Researcher: The target is a Suppressor of fused-like domain-containing protein from Eubacteriales: MQQKKYIFQILHKEIKLAPKVLAFADDTNENSIDIYIGEDRPDIGLNTYSTIGLSKFPVDLVCSDGREIRVEYIGMCNSDFSEFPNIVASCAFNIIKDNYICKPGMVAIDAIADYCDELEMKHIYYTIPIFWEKLQGIEYENIIINWLYMVPISDKELEYIEEFGDEKFEELLEEKNVDVFDIYRKSII

The starting nanobody, numbered sequentially along its chain, is: EVQLVESGGGLVQAGGSLRLSCAASGSISDIIVMGWYRQAPGKQRVVVASILSDGSAFYSNSVKGRFTISRDNAKNTVYLQMNSLKPEDTAVYYCWLYVEDGNQYWGQGTQVTVSS

Here is the predicted structure of the unmutated complex.
């Protein structure tokens, strides 16, 4: 089975009834990435977005048994924030074009700010997609594929991560019950 | 170029049945998913059902239990069996497919009209 088809089937079984797909090309039209869009899923007013096929590109990570680790991106965002699929695609091109090593705890600096400078949320923080258990530890041929969840964060939250670490930041998100799906949210720091 | 040919629409009384089909012709890469959408007058096009190549099928709540989507992988054809039709099912029905090379294709649409 082709890798893109395998990824799509896993994703679609989780999101269901959301078969809108958009293709994004880089500036030179040399590379493209498809974005799966689940409109009003899980709820009205909230969209789910995922890459389809980002895991075809290496992130230079291996697990202890020697298998390569590859990633797909998934995020949720307010339906009225139309730039989010562009943000997802831009983040994907960091892996495709720029050899970005992406794993839980990393930050895509200015990923939001590059598309909308009016928001407190400026960056994308990558973490484990705890809401989608089936999107972790996916075996395909001789690689392990994991989705990474894209969390919008502010400048102050980035500074907090840099000072206290990602584990402390995630504890704070849980303690304050932060709505990480709301791109219009205020900084918790 | 790939063409989607839809058939099976028409006028039917409430409670009746119709079977839509959509055949993909031309040189296409491996089909990932096929689906049916509908657009009622003055409304946006919405998903009705989708089916993966492994036969896994998904339905909107408004048609679940009444409609059945199926596919014939050898013929690159998708079907929609519509039972217990209601006036609110009146719409133009479009087939859609997404393929491995990233291309998407839409049919021209077929009218389904359910009289009360």
């Amino acid at each position: 089975m082709q890798q893109k088809k395998y990824i799509f089937q896993i994703l679609h079984k989780e999101i269901k009834l959301a078969p809108k797909v958009l293709a994004f090309a880089d500036d030179t039209n040399e590379n493209s990435i498809d974005i799966y869009i689940g409109e009003d899923r899980p709820d009205i007013g909230l969209n789910t977005y995922s890459t389809i096929g980002l895991s075809k590109f290496p992130v230079d990570l291996v697990c202890s048994d020697g298998r390569e680790i590859r990633v797909e991106y998934i995020g949720m965002c307010n339906s009225d924030f139309s730039e989010f699929p562009n943000i997802v695609a831009s983040c994907a091109f960091n892996i495709i074009k720029d050899n970005y090593i992406c794993k839980p705890g990393m930050v895509a600096i200015d990923a939001i700010a590059d598309y909308c400078d009016e928001l407190e949320m400026k960056h994308i923080y990558y973490t484990i997609p705890i809401f989608w258990e089936k999107l972790q530890g996916i075996e395909y041929e001789n690689i392990i594929i994991n989705w990474l969840y894209m969390v919008p964060i502010s400048d102050k939250e980035l500074e907090y991560i840099e000072e206290f670490g990602d584990e402390k930041f995630e504890e704070l998100l849980e303690e304050k019950n932060v709505d990480v799906f709301d791109i219009y949210r205020k900084s918790i720091i | 170029e790939v063409q989607l040919v839809e058939s099976g629409g028409g006028l039917v009384q409430a409670g009746g049945s119709l079977r839509l089909s959509c055949a993909a012709s031309g040189s296409i890469s491996d089909i990932i998913v096929m689906g049916w959408y509908r657009q009622a007058p003055g409304k946006q096009r919405v998903v009705v059902a989708s089916i993966l190549s492994d036969g896994s099928a998904f339905y909107s709540n408004s048609v679940k239990g009444r409609f059945t989507i199926s596919r014939d992988n050898a013929k690159n054809t998708v079907y929609l069996q519509m039972n217990s039709l209601k006036p609110e099912d009146t719409a133009v029905y479009y087939c859609w497919l997404y393929v491995e090379d990233g291309n998407q294709y839409w049919g021209q649409g077929t009218q389904v009209t359910v009289s009360s």

Modeller: All structures and binding outcomes here are computed, not measured.

Researcher: Does glutamine 104 to serine make the nanobody bind better?

Modeller: No, predicted binding is worse. In CDR3, Gln104 packs against the target's Val21 and hydrogen-bonds to its backbone. Serine seems too short to do the same, and only grazes that residue.

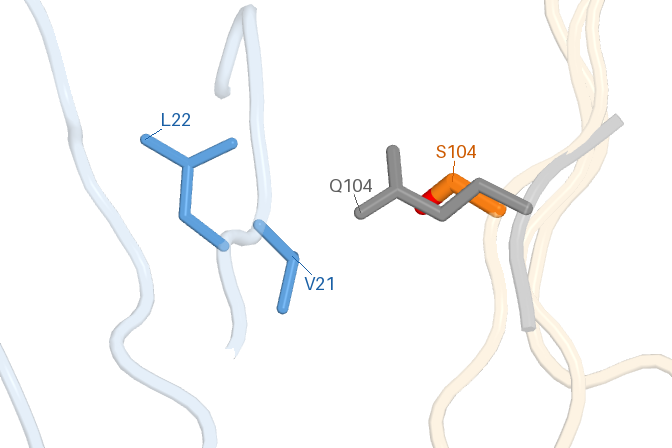
Glutamine 104 to serine near target Val21 and Leu22, with the old side chain gray, the new one orange and target residues blue. The close-ups each come from a single predicted structure, whose polar contacts are dashed; some don't hold up in repeat predictions, and the text doesn't count them.

Researcher: How does tyrosine 59 to aspartate affect the bound state?

Modeller: It is predicted to destabilise it. Either CDR2 side chain only brushes the target's Leu17. The binder's Ile32 loses its packing on target Lys4, but the contacts offer no clear cause.

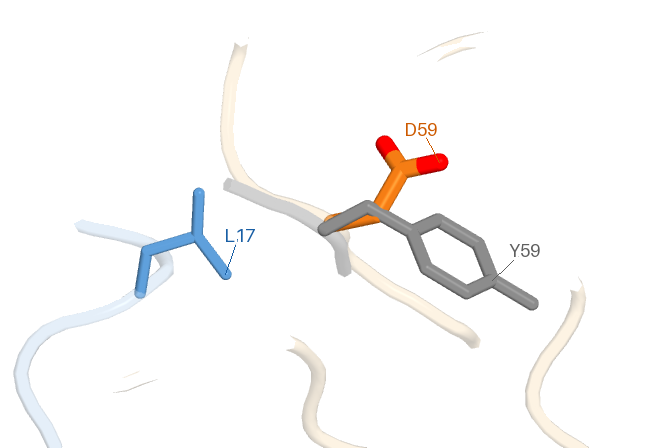
Tyrosine 59 to aspartate near target Leu17.

Researcher: Describe how aspartate 30 to glutamate with valine 33 to alanine compares with the running best.

Modeller: Modelled binding is far weaker, with no reliable pose. In CDR1, Asp30 forms a salt bridge with the target's Lys5, and Val33 rests on its Phe8. Glutamate keeps the charge but may misplace it, though neither mutation is isolated.

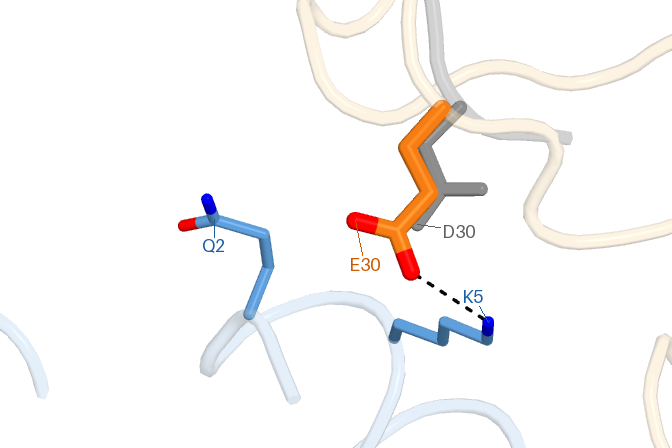
Aspartate 30 to glutamate near target Gln2 and Lys5.

Researcher: Is the effect of valine 33 to alanine with phenylalanine 58 to leucine positive, negative or null?

Modeller: Positive for predicted affinity, so both carry forward. Ala33 still meets the target's Phe8. In CDR2, Leu58 keeps target His12 and Lys16 and trades Lys13 for Leu17 and Ala18, perhaps fitting the loop after the helix better than a flat ring does. The binder's Ile31 also gains a backbone hydrogen bond to target Lys5. The credit belongs to the pair.

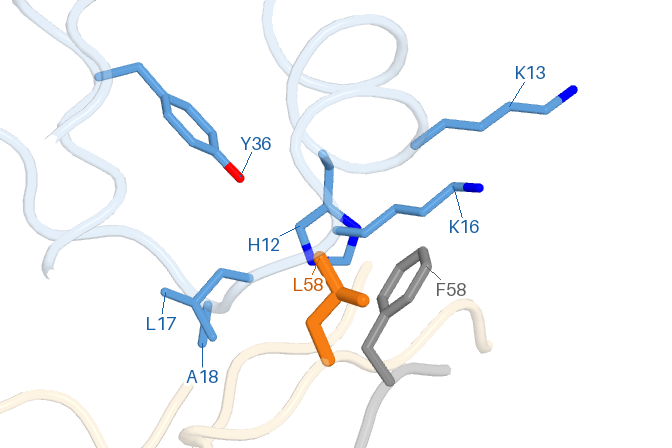
Phenylalanine 58 to leucine near target His12, Lys13, Lys16, Leu17 and Ala18.

Researcher: Does leucine 58 to phenylalanine with glutamine 104 to asparagine improve binding?

Modeller: No, it is predicted to be far worse, and no trustworthy complex emerges. The candidate alters both the packing on the target's 16–18 loop and the bond to its Val21 backbone, so either could matter.

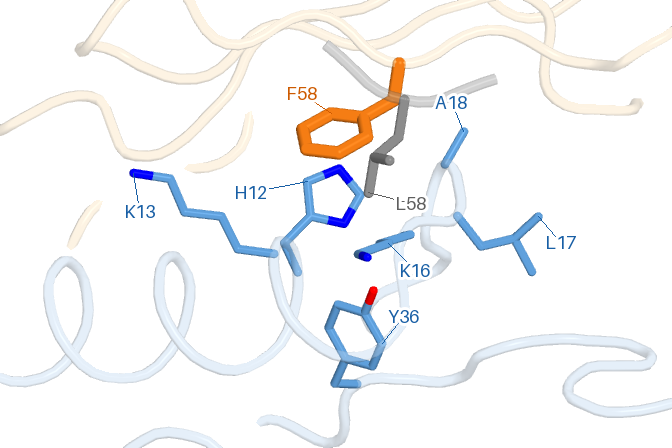
Leucine 58 to phenylalanine near target His12, Lys16, Leu17 and Ala18.

Researcher: How would you characterise the impact of leucine 52 to isoleucine?

Modeller: The modelled bound state is stabilised, making this the running best. This CDR2 residue lies on the target's helix, against Phe8, Gln9 and His12, and isoleucine adds Lys13. Its branching may seat the loop better: the binder's Ser53 gains a hydrogen bond to target Gln9, and its Asp54 a salt bridge to Lys13.

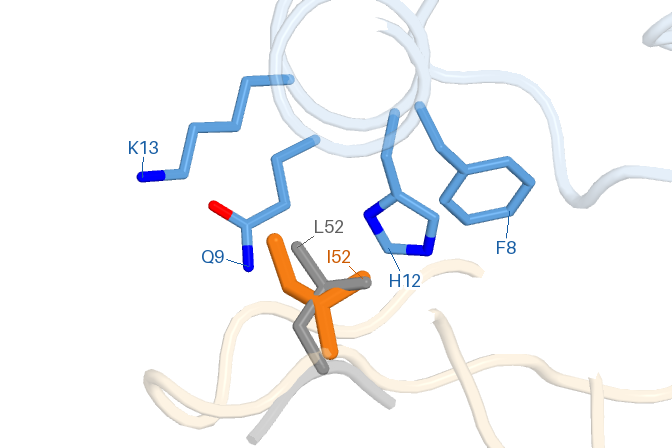
Leucine 52 to isoleucine near target Phe8, Gln9, His12 and Lys13.

Researcher: On that background, how does leucine 58 to phenylalanine with glutamine 104 to asparagine bind?

Modeller: Far more weakly, by prediction. Asn104 keeps the contacts with target Val21, but Phe58 loses Leu17 and Ala18, and the binder's Ser50 loses its hydrogen bond to target His12. That casts suspicion on the ring without proving it responsible.

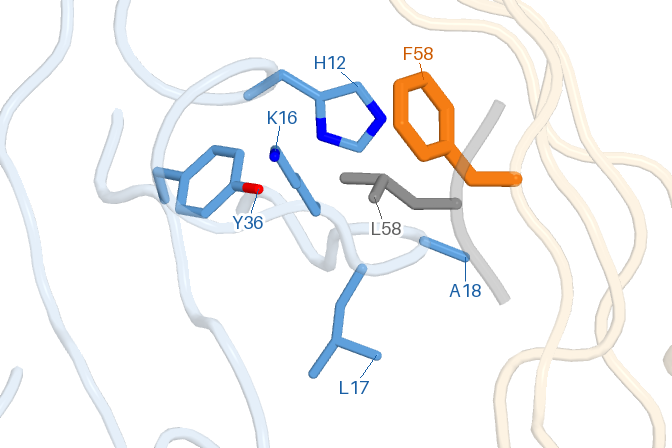
Leucine 58 to phenylalanine near target His12, Lys16, Leu17 and Ala18.

Researcher: What is the effect of alanine 33 to arginine on affinity?

Modeller: Strongly negative in the prediction, with no dependable pose. Ala33 sits against the target's Phe8, where a long, charged side chain probably finds neither room nor a partner.

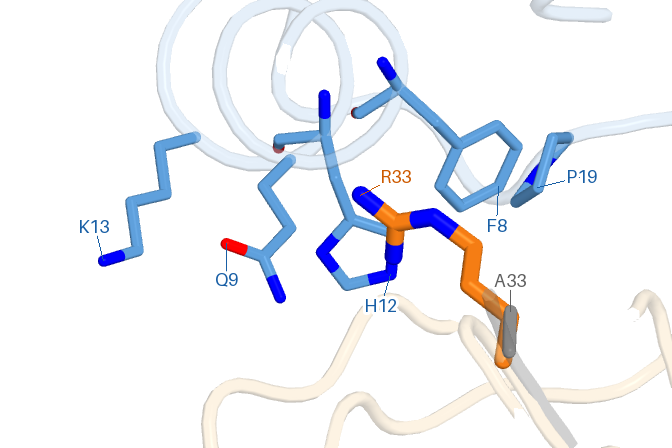
Alanine 33 to arginine, overlaid on the earlier pose, near target Phe8, Gln9 and His12.

Researcher: Does aspartate 30 to serine with glutamine 104 to threonine help?

Modeller: No, computed binding drops. Position 30 is only marginally in contact, before and after. Thr104 loses the hydrogen bond and packing at target Val21, as serine did, which makes it the likelier cause.

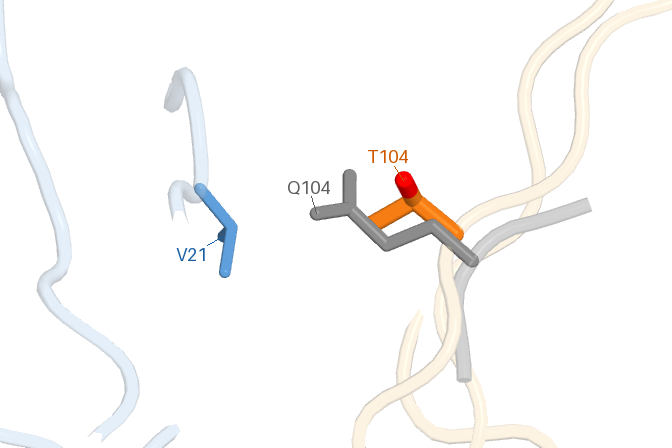
Glutamine 104 to threonine near target Val21.

Researcher: What do tyrosine 98 to aspartate and aspartate 101 to asparagine do to the bound state?

Modeller: They are predicted to destabilise it greatly, leaving the pose uncertain. In CDR3, Asp101 merely skims target Lys4, whereas Tyr98 packs on the target's Phe8, Val21 and Ile52 and hydrogen-bonds to its Asp34. Replacing that ring with an acid beside another acid is the probable problem.

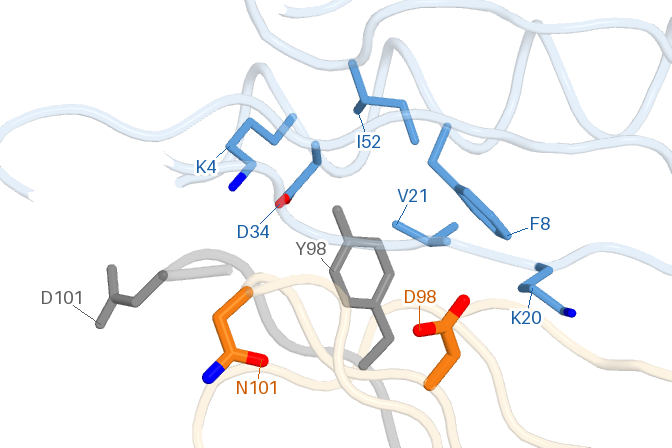
Tyrosine 98 to aspartate and aspartate 101 to asparagine near target Lys4, Phe8, Val21, Asp34 and Ile52.

Researcher: Describe the binding of serine 50 to tyrosine with tyrosine 98 to methionine.

Modeller: It is expected to be far weaker, and no convincing pose forms. Ser50, in CDR2, bonds to the target's His12 and packs on its Pro19, where a ring may not fit. Met98 stays hydrophobic but lacks the hydroxyl for target Asp34. Either could be responsible.

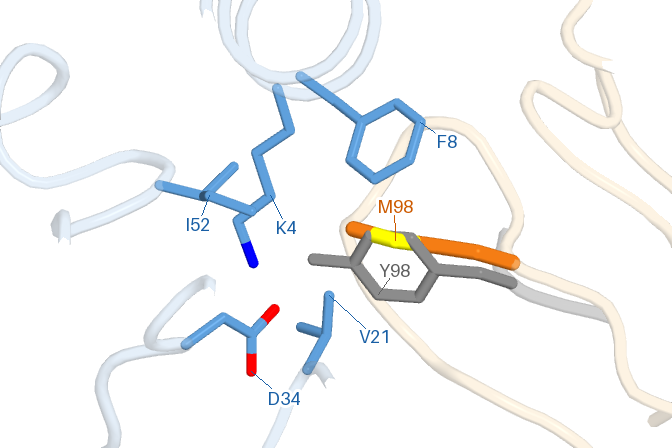
Tyrosine 98 to methionine near target Phe8, Val21, Asp34 and Ile52.

Researcher: Is serine 50 to threonine with leucine 58 to phenylalanine positive, negative or null?

Modeller: Strongly negative for predicted affinity. Thr50 keeps the bond to target His12 and adds packing on Ala18, while Phe58 loses Ala18. These modest shifts don't explain so large a drop, though every candidate restoring Phe58 has fared badly.

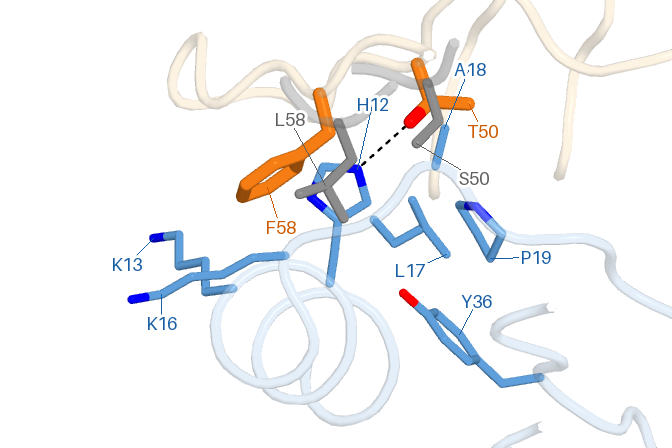
Serine 50 to threonine and leucine 58 to phenylalanine near target His12, Lys16, Leu17, Ala18 and Pro19.

Researcher: Does serine 50 to lysine make it bind better?

Modeller: No, predicted binding is far worse, without a credible pose. Lysine is probably too long for the space between the target's His12 and Pro19, and brings positive charge to a lysine-rich face.

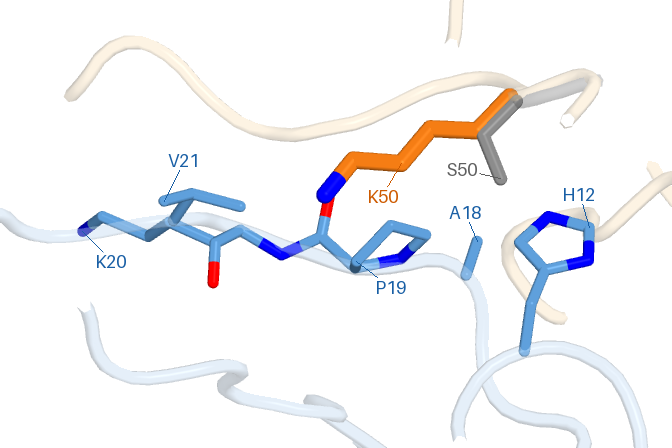
Serine 50 to lysine, overlaid on the earlier pose, near target His12, Ala18 and Pro19.

Researcher: How would you characterise serine 50 to alanine with tyrosine 59 to histidine?

Modeller: The modelled bound state is destabilised. Ala50 still packs on target Pro19 but cannot hydrogen-bond to His12, while position 59 stays peripheral. The missing hydroxyl is a plausible cause, although changing Tyr59 alone also hurt earlier.

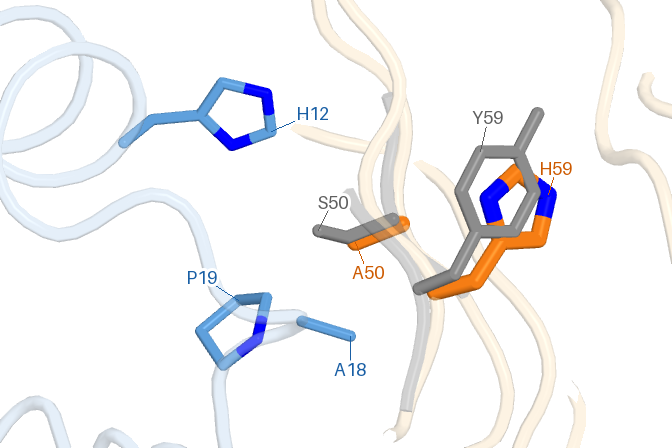
Serine 50 to alanine and tyrosine 59 to histidine near target His12, Ala18 and Pro19.

Researcher: How does serine 50 to arginine with serine 53 to aspartate compare with the running best?

Modeller: It is predicted to bind far more weakly, and its placement is unresolved. Ser53 had bonded to target Gln9, and the contacts can't show what aspartate does there. Arginine at 50 may be enough to explain the loss, given the lysine result.

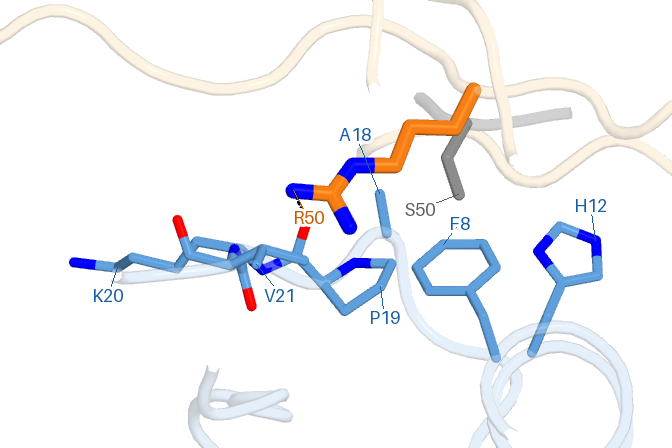
Serine 50 to arginine near target His12, Ala18 and Pro19.

Researcher: Which way does affinity move with leucine 58 to histidine and glycine 102 to phenylalanine?

Modeller: Sharply down in the prediction, with no settled pose. Histidine puts a polar ring where leucine packs on the target's Leu17 and Ala18. Phenylalanine adds bulk to CDR3 where glycine just skirts target Lys4 and Asp34. Their effects can't be separated.

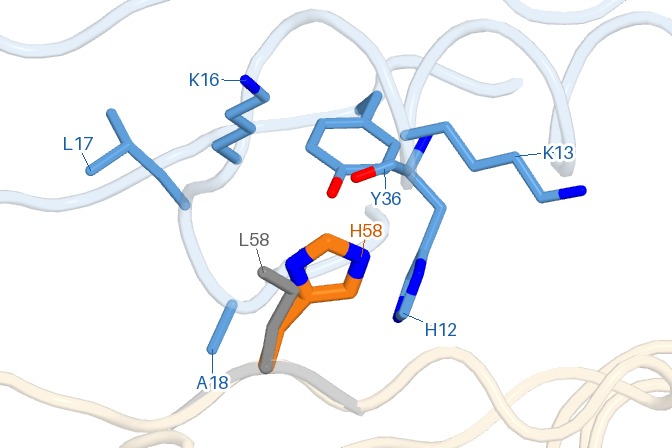
Leucine 58 to histidine, overlaid on the earlier pose, near target His12, Lys16, Leu17 and Ala18.

Researcher: Does serine 53 to aspartate with glutamate 100 to threonine improve binding?

Modeller: Yes, predicted binding goes up, and both mutations join the running best. Asp53 keeps the hydrogen bond to target Gln9 and adds a salt bridge to Lys5. In CDR3, Thr100 retains only the packing on target Gln2, giving up glutamate's bonds to Lys4, Lys5 and Lys56. The new charge pair may outweigh those losses, but neither mutation is tested alone.

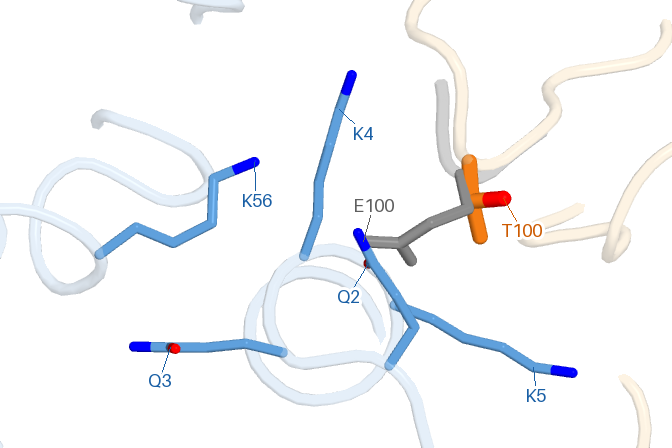
Glutamate 100 to threonine near target Gln2, Lys4, Lys5 and Lys56.

Researcher: What is the impact of serine 50 to asparagine with threonine 100 to lysine on the bound state?

Modeller: A large predicted destabilisation. Asn50 keeps the bond to target His12 and adds one to the Pro19 backbone, but the binder's framework Tyr37 loses its own bond there. Lys100 still packs on target Gln2, while the salt bridge from binder Asp30 to target Lys5 disappears. Crowding at 50 or charge repulsion at 100 could be responsible.

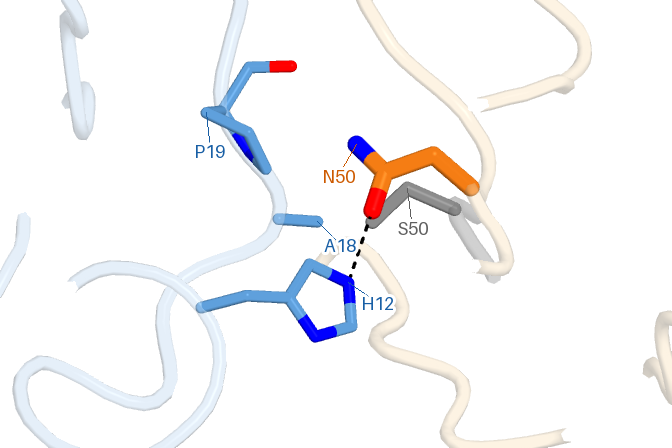
Serine 50 to asparagine near target His12, Ala18 and Pro19.

Researcher: Which design is best overall?

Modeller: The one carrying Ala33, Ile52, Asp53, Leu58 and Thr100. It has a confidently modelled interface and is predicted to bind far better than the start: EVQLVESGGGLVQAGGSLRLSCAASGSISDIIAMGWYRQAPGKQRVVVASIIDDGSALYSNSVKGRFTISRDNAKNTVYLQMNSLKPEDTAVYYCWLYVTDGNQYWGQGTQVTVSS

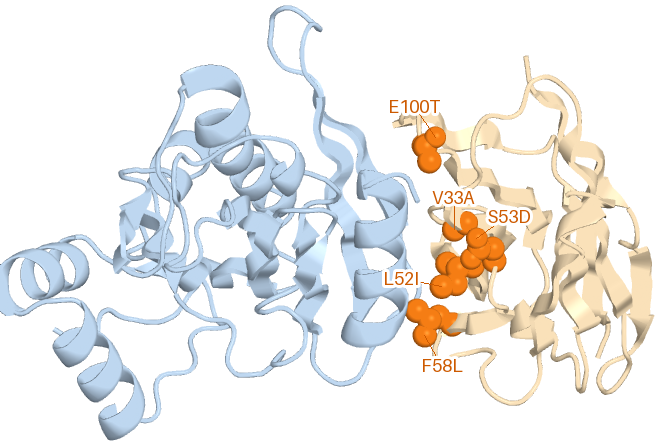
The final complex, with the target pale blue, the binder pale orange and side chains that differ from the start as orange spheres.

Researcher: What does this target want from a binder?

Modeller: The predictions favor hydrophobic packing along its helix, edged with acids. The binder's Ile32, Ala33 and Ile52 cover the target's Phe8, while its Asp30 and Asp53 pair with Lys5 and its Asp54 with Lys13. Leucine at 58 suits the target's 16–18 loop, and a small serine at 50 fits between its His12 and Pro19. In CDR3, they favor Tyr98, which bridges target Phe8 and Val21 and bonds to Asp34, and Gln104, which reaches the Val21 backbone.

They disfavor long, positive side chains at binder positions 33 and 50, and serine at 104. On the evidence of paired mutations only, they also argue against rings at 58 and against replacing Tyr98.